Designing a minibinder against antibiotic biosynthesis monooxygenase

The target is antibiotic biosynthesis monooxygenase, or possibly one domain of it: MTVALMWEARATAGRGSELLEWARARTAELARRPLGSELLRAPQDRVLVLTWWDAAYDAELPELPEPDAELVTRAVHRWRFESLGPADG

The starting design is a minibinder of 71 residues: SNFEIDEDTSNEEALRLIRENARLVARNGDYDLWRVRDEKGTIYYFLVEKDGTVESDYETPSAEELEEAEQ

Predicted structure:
């Protein structure tokens, strides 16, 4: 089974680029290598990391940490999905 | 194929475009996650609630954005 983990944070005003690079670096430092990863941005200084894993749905998986409190406006949102496999377009 | 959703696109039209052009790649009890790659190679993800509300779109950052972040 493939599981997708979603990590989503909102940067303190003016620090969106810093959060983006922080998230990129932390993804590179995960204790195990995911099957794949995506680094994304969204409006309102939000950053999203998706990581994909060959695991049972409820498995304990490496997760990105919480950023320093001054870098973000709130606690990170964390979500888990069942992956349905890649779509080629 | 061209795929365009912006802040002026109604939820009904956005949902139609997503269902016609994107691929459903993940789901849980609250959301469906859709993915599409445009002609320029930019990848978009859309988070869609079970009632059809298109909640957010996410896109890959440009090379310029990544370069600025490193400075």
């Amino acid at each position: 089974m493939t599981v997708a983990l979603m990590w989503e944070a909102r940067a303190t005003a003016g620090r969106g680029s810093e959060l983006l690079e922080w998230a990129r670096a932390r993804t590179a430092e995960l204790a195990r290598r995911p099957l794949g990863s995506e680094l994304l941005r969204a409006p309102q200084d939000r950053v999203l990391v998706l990581t994909w894993w060959d695991a049972a749905y409820d498995a304990e998986l490496p997760e990105l940490p919480e950023p320093d409190a001054e870098l973000v406006t709130r606690a990170v949102h964390r979500w888990r999905f069942e992956s349905l496999g890649p779509a080629d377009g | 194929s061209n795929f365009e959703i912006d802040e002026d696109t109604s939820n009904e039209e956005a949902l139609r475009l997503i269902r016609e052009n994107a691929r459903l790649v993940a789901r849980n009890g609250d959301y469906d996650l859709w993915r599409v790659r445009d002609e320029k190679g930019t990848i978009y993800y859309f988070l869609v609630e079970k009632d059809g509300t298109v909640e957010s779109d996410y896109e890959t950052p440009s090379a310029e954005e990544l370069e600025e972040a490193e400075q």

The site lies mostly on the target's strands, where M6, L40, L48, L50, W52, W79 and F81 form a hydrophobic surface. Binder residues A26, Y31, L33, Y45, L47 and Y58 cover it. The binder's first strand makes backbone hydrogen bonds with target E82 and L84, its fourth strand pairs with target R41, and its second helix reaches target R41 and S17. All structures and outcomes here are computed predictions, and none has been checked by experiment.

Each mutant is made from, and compared with, the parent sequence, meaning the best design so far. Substitutions are always in the binder.

1. R27L/D30L is predicted to bind about as well as the parent sequence, which stays unchanged. Leucine at position 27 keeps the backbone hydrogen bond to target E82 and the contact with target L84. Binder L30 reaches target W79, where aspartate had no steady contact, but brings no evident gain.

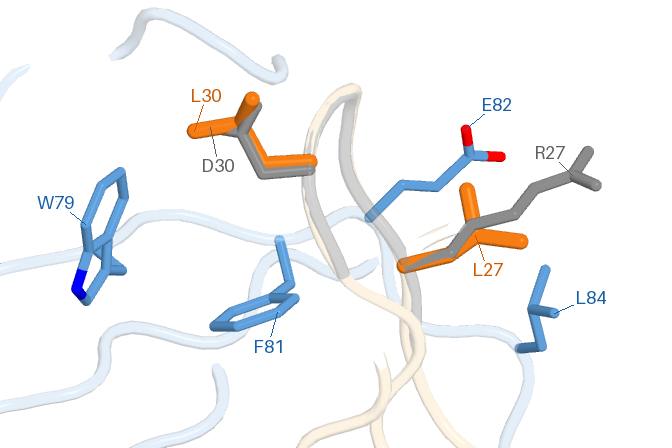
R27L/D30L near target W79, F81, E82 and L84, with old side chains in gray, new ones in orange and target residues in blue. These views use one predicted model apiece and draw its polar contacts as dashes; a bond that most other predictions lack is treated as absent in the text.

2. R27A/P61E leaves predicted binding about the same and is not kept. Binder A27 retains its backbone bond but loses target L84, and position 61 moves from target L20 to L48. The whole binder shifts, with its Y58 leaving target L40 for H77 and W79, so gains and losses may cancel.

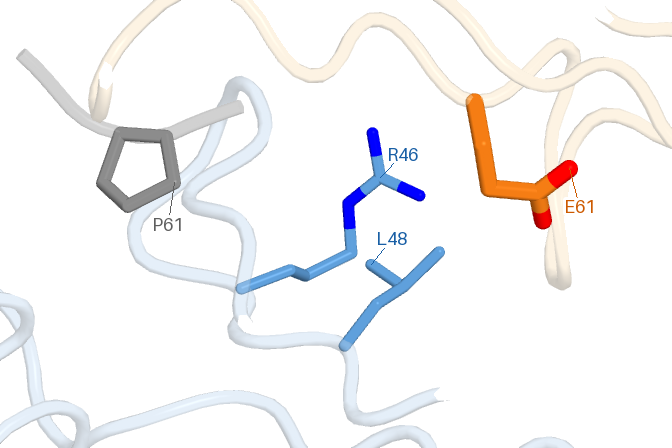
P61E near target R46 and L48, with the old binder laid onto the new pose.

3. A26S/S56D is predicted to bind far worse. Binder S26 still meets target F81 but loses target W52, while binder D56 turns a slight contact with target R46 into a salt bridge. A hydroxyl is costly to bury beside aromatic rings, which could outweigh the new charge pair, though either substitution may be responsible.

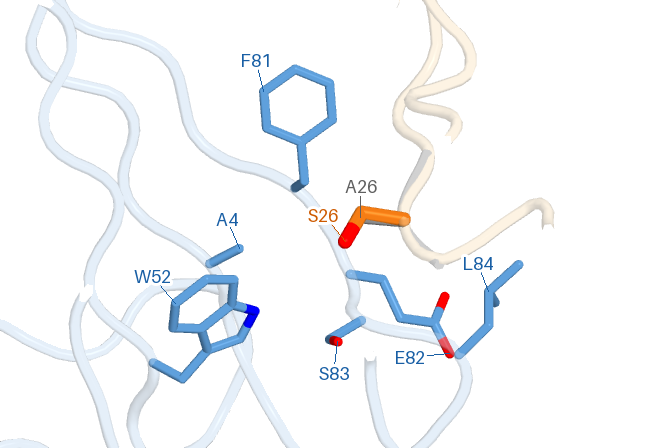
A26S among target A4, W52, F81 and L84.

4. D32L/E59R is predicted to bind better and becomes the parent sequence. Position 32 has no steady target contact before or after. Binder R59 keeps the backbone bond to target R41 but gives up glutamate's salt bridge and packing there. Binder P61 gains contact with target R41, and binder A69 with target L20. Losing a salt bridge would usually hurt, and these contacts do not clearly explain the gain.

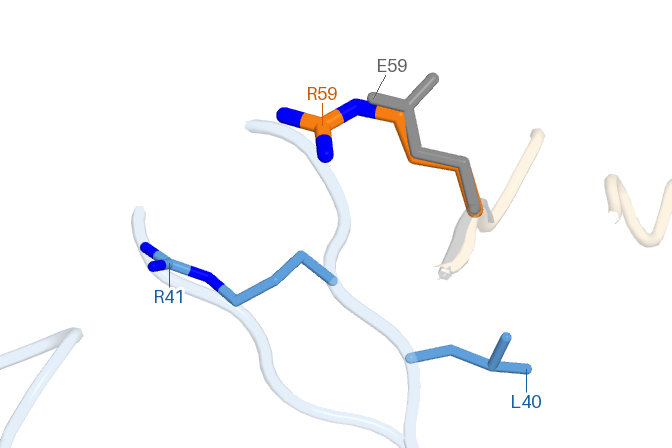
E59R beside target L40 and R41.

5. With D30E/T60S/E70S, the design is predicted to bind better, and all three substitutions are carried forward. The new side chains only graze the target, at its W79, L39, L40 and E21. Elsewhere, binder R23 forms a salt bridge with target D88, and binder R35 and R37 hydrogen-bond to the backbone of target D88 and G89. The benefit may therefore be indirect, through a closer hold on the target's C-terminal tail.

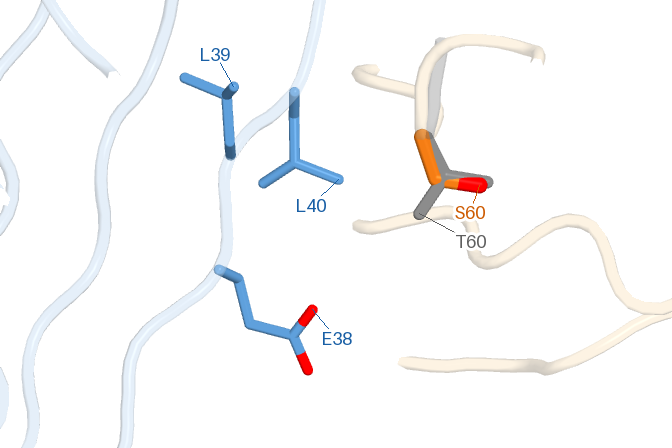
T60S beside target E38, L39 and L40.

6. L24Q/N28E is predicted to bind far worse. In the parent sequence, L24 rests against target L84, while N28 touches target F81 and hydrogen-bonds to the backbone of target R80. The mutant cannot be placed reliably, so its contacts are unknown. Both substitutions are plausible causes, since glutamine is more polar than leucine and glutamate lacks asparagine's hydrogen-bond donor.

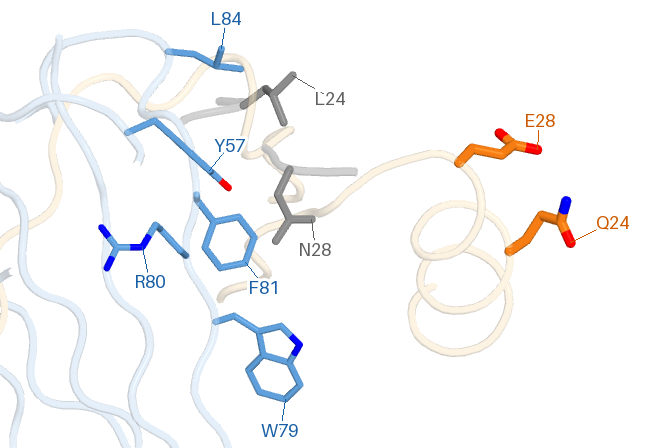
L24Q/N28E laid onto the parent pose, near target W79, R80, F81 and L84.

7. The V25I/N28Y mutant is also predicted to bind far worse. Binder I25 keeps its backbone bond to target L84 and adds contact with target W52. Binder Y28 lies against target W79, R80 and F81 but loses the hydrogen bond to the R80 backbone, and some bonds to the target's tail disappear. Extra packing seems a poor replacement for these polar contacts.

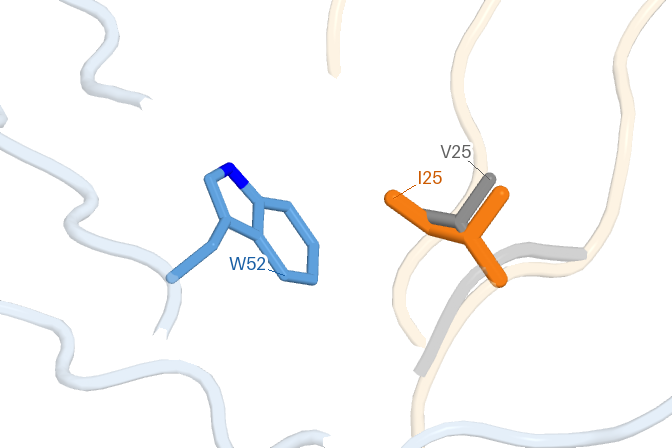
V25I beside target W52.

8. A26N/L33F/R59A gives a design predicted to bind far worse. Binder N26 still touches target F81, and binder A59 still pairs with target R41, but position 33 leaves target L50 for M6, L48 and F81. The binder moves, and its V25 and R27 lose their backbone bonds to target L84 and E82. The larger side chains at 26 and 33 may push the first strand out of register.

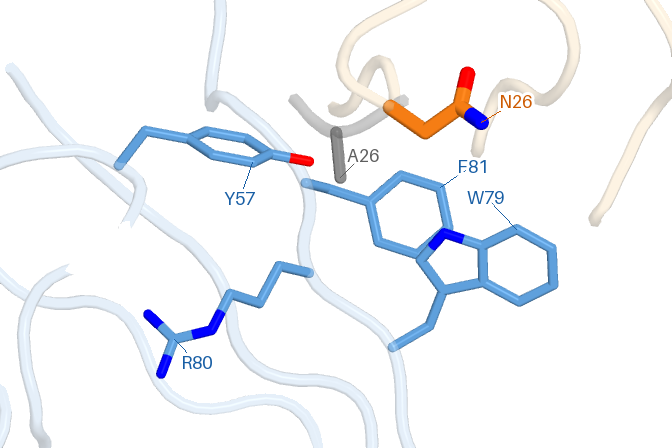
A26N near target Y57, W79, R80 and F81, with the old binder laid onto the new pose.

9. N28Y/R35A/L66V is predicted to bind far worse. Tyrosine at 28 reaches target Y57 but again lacks the bond to the backbone of target R80. Binder A35 touches target A87, giving up arginine's salt bridge to target E38 and hydrogen bond to target D88. Position 66 loses its faint contacts with target L20 and L39. The missing polar bonds are a likely cause.

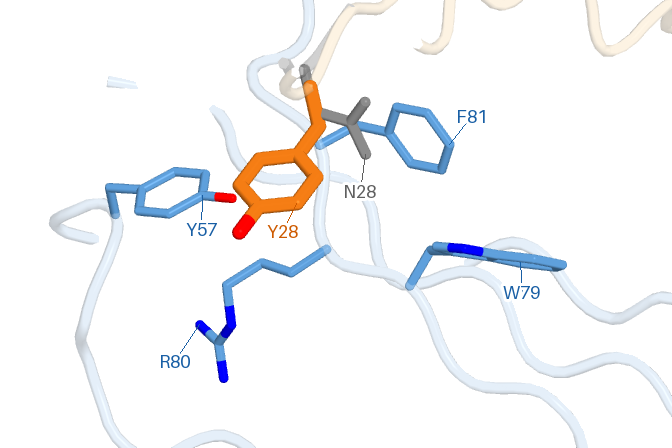
N28Y among target Y57, W79, R80 and F81.

10. For L33F/L66P, predicted binding is far worse. Binder L33 previously met target L50, and binder L66 brushed target L20 and L39, but the mutant yields no dependable arrangement to compare. Phenylalanine may crowd the interface, while proline, which has no backbone NH, may disrupt the binder's second helix.

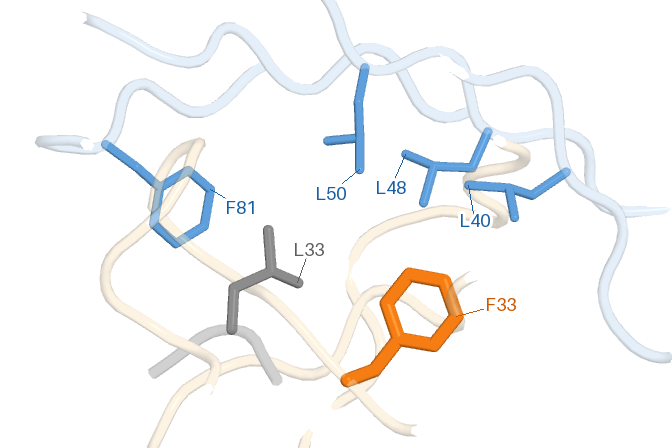
L33F laid onto the parent pose, near target L40, L48, L50 and F81.

11. R23L/P61A is predicted to bind worse. Leucine at 23 loses arginine's salt bridge to target D88 and its hydrogen bond to the backbone of target P86. Binder A61 keeps target L20 and trades contact with target R41 for a backbone bond to target L39. The cost could lie in the tail contacts or in the loop stiffness that proline provides.

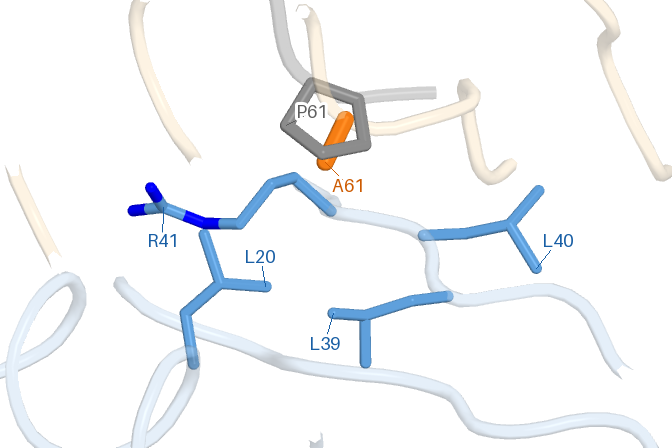
P61A near target L20, L39, L40 and R41.

12. Combining V25L/L33F gives a mutant predicted to bind far worse. Its placement is too uncertain to show whether position 25 still bonds to target L84 or position 33 still meets target L50. L33F has now fared badly with three different sets of companions, suggesting that the ring fits poorly, although it has not been tried alone.

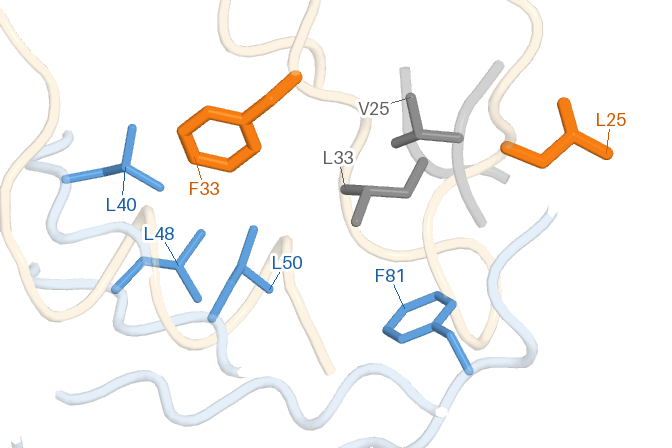
V25L/L33F laid onto the parent pose, near target L40, L48, L50 and F81.

13. Y45R/A69E is predicted to bind worse. Arginine at 45 keeps tyrosine's contacts with target L40, L50 and W52 and forms salt bridges with target E38 and D88, while binder E69 adds target L20. However, binder R35 and R23 lose their own bridges to those same acids. The new arginine seems to compete for partners already engaged, while putting charge on a hydrophobic patch.

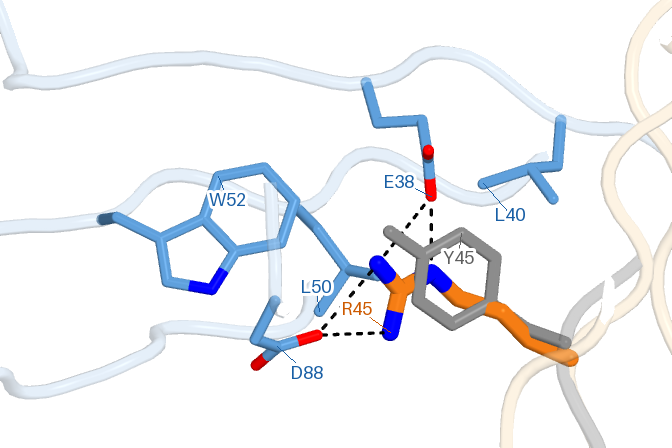
Y45R among target E38, L40, L50, W52 and D88.

14. Y45W/Y58M/E65Q is predicted to bind far worse than the parent sequence. Binder W45 preserves the packing but loses the hydrogen bond to target E38. Binder M58 still meets target M6, L40 and L48, but loses target A42 and the hydrogen bond to target E8. Binder Q65 cannot form the salt bridge to target R41. Each substitution removes a polar interaction, suggesting that hydrophobic coverage alone is insufficient.

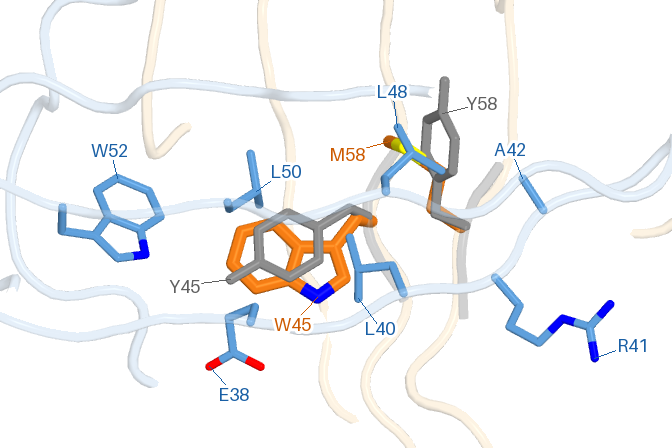
Y45W/Y58M near target E38, L40, A42, L48, L50 and W52.

15. With N28D/S56V, the binder is predicted to bind worse. Aspartate at 28 keeps target F81 but loses the bond to the backbone of target R80, and valine at 56 replaces a hydrogen bond to target R46 with simple packing. Aspartate closely matches asparagine in shape, so the result is consistent with a need for the amide donor, though S56V may contribute.

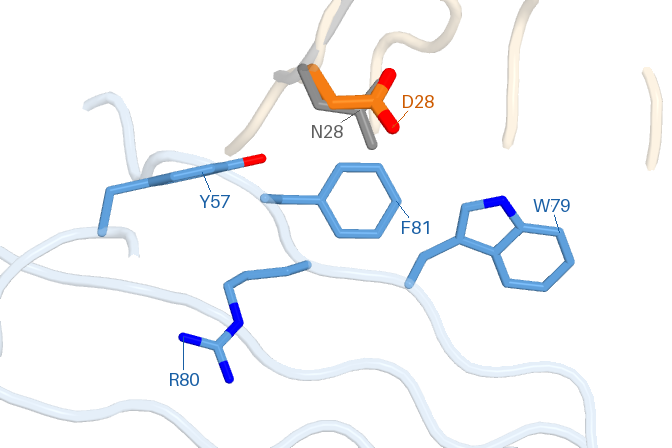
N28D among target Y57, W79, R80 and F81.

16. E30D/S56H/P61I is predicted to bind worse too. Binder D30 loses a light touch on target W79, binder H56 retains the hydrogen bond to target R46, and binder I61 adds target L39 and L40 to proline's contacts. The contacts offer no clear reason for the decline.

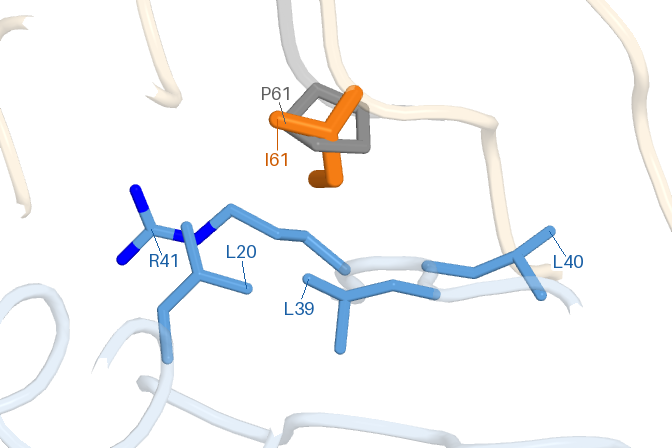
P61I near target L20, L39, L40 and R41.

17. R23E/R27E is predicted to bind about equally well, and the parent sequence stands. Binder E27 keeps arginine's contacts with target E82 and L84. Binder E23 lets go of target P86 and D88, and binder R35 and R37 also lose their bonds to the tail. Those bonds thus look dispensable, which weakens the explanation offered for mutant 5 and points toward P61A in mutant 11.

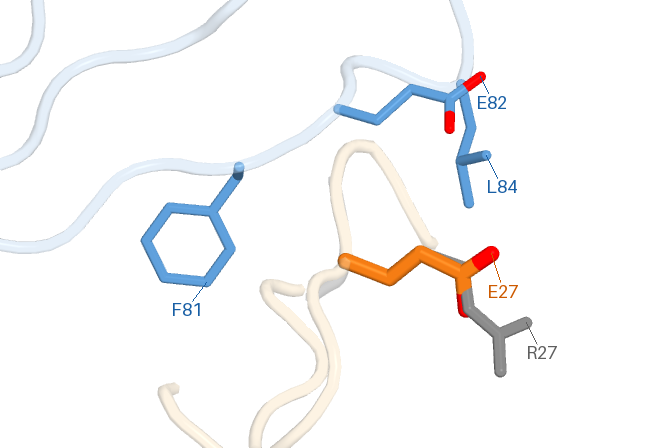
R27E beside target F81, E82 and L84.

18. R27K/Y31V is predicted to bind far worse. No trustworthy complex emerges, so only the old contacts are known: binder R27 paired with target E82, and binder Y31 lay against target W79 and F81. Position 27 has tolerated leucine, alanine and glutamate, making loss of the aromatic ring at 31 the likelier cause.

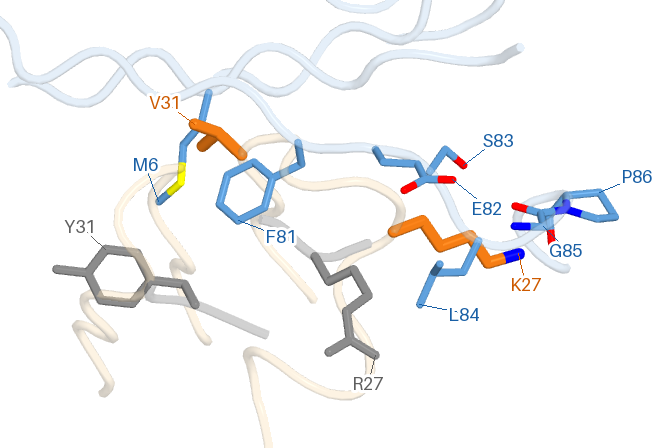
R27K/Y31V laid onto the parent pose, near target M6, F81, E82 and L84.

19. R27N/E55V is predicted to bind better and is kept. Binder N27 holds the backbone bond to target E82 but loses target L84, and position 55 has no steady target contact in either form. Binder V25 gains a hydrogen bond to target S83, binder R35 bonds to the backbone of target G89, and binder R59 settles against target R41. Valine's preference for strands may steady the binder, but neither substitution can be credited alone.

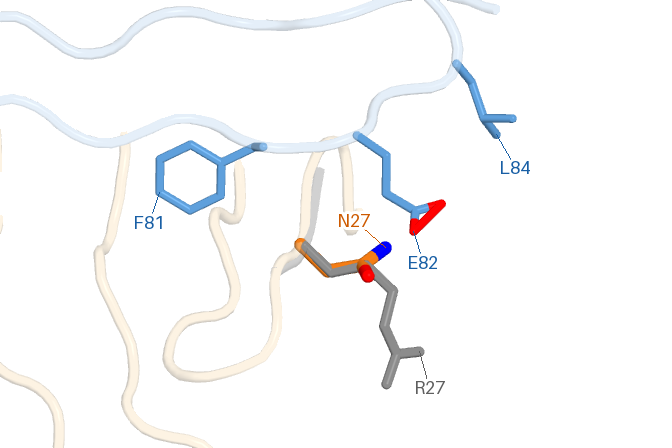
R27N beside target F81, E82 and L84.

The best design is mutant 19, which carries R27N/D30E/D32L/E55V/E59R/T60S/E70S and is predicted to bind far better than the starting design.

Its sequence is: SNFEIDEDTSNEEALRLIRENARLVANNGEYLLWRVRDEKGTIYYFLVEKDGTVVSDYRSPSAEELEEASQ

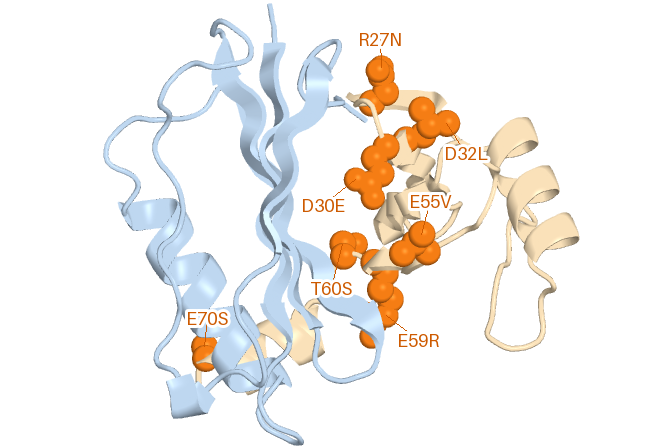
The final complex, with the target in pale blue, the binder in pale orange and side chains that differ from the start as orange spheres.

For this target, the predictions favor a binder that pairs its backbone with target E82 and R41 and covers the hydrophobic surface between them. On the binder, that means a small nonpolar residue at 26, an aromatic ring at 31, and leucine at 33, supported by the unvaried L47. Tyrosines at 45 and 58 supply both packing and hydrogen bonds, to target E38 and E8 respectively. Asparagine at 28 suits the backbone of target R80, serine at 56 suits target R46, and glutamate at 65 pairs with target R41. Binder positions 27 and 59 bond through their backbones and allow more freedom in the side chain.

The predictions disfavor extra bulk at binder position 33, polar residues at 26, replacing the asparagine at 28 or the tyrosines at 31, 45 and 58, and trading their hydrogen bonds for more packing. Replacing proline at 61 is neutral at best. Because every mutant combines substitutions, these preferences remain inferences. The predicted gains all come from leaving the central side chains intact and changing residues around them.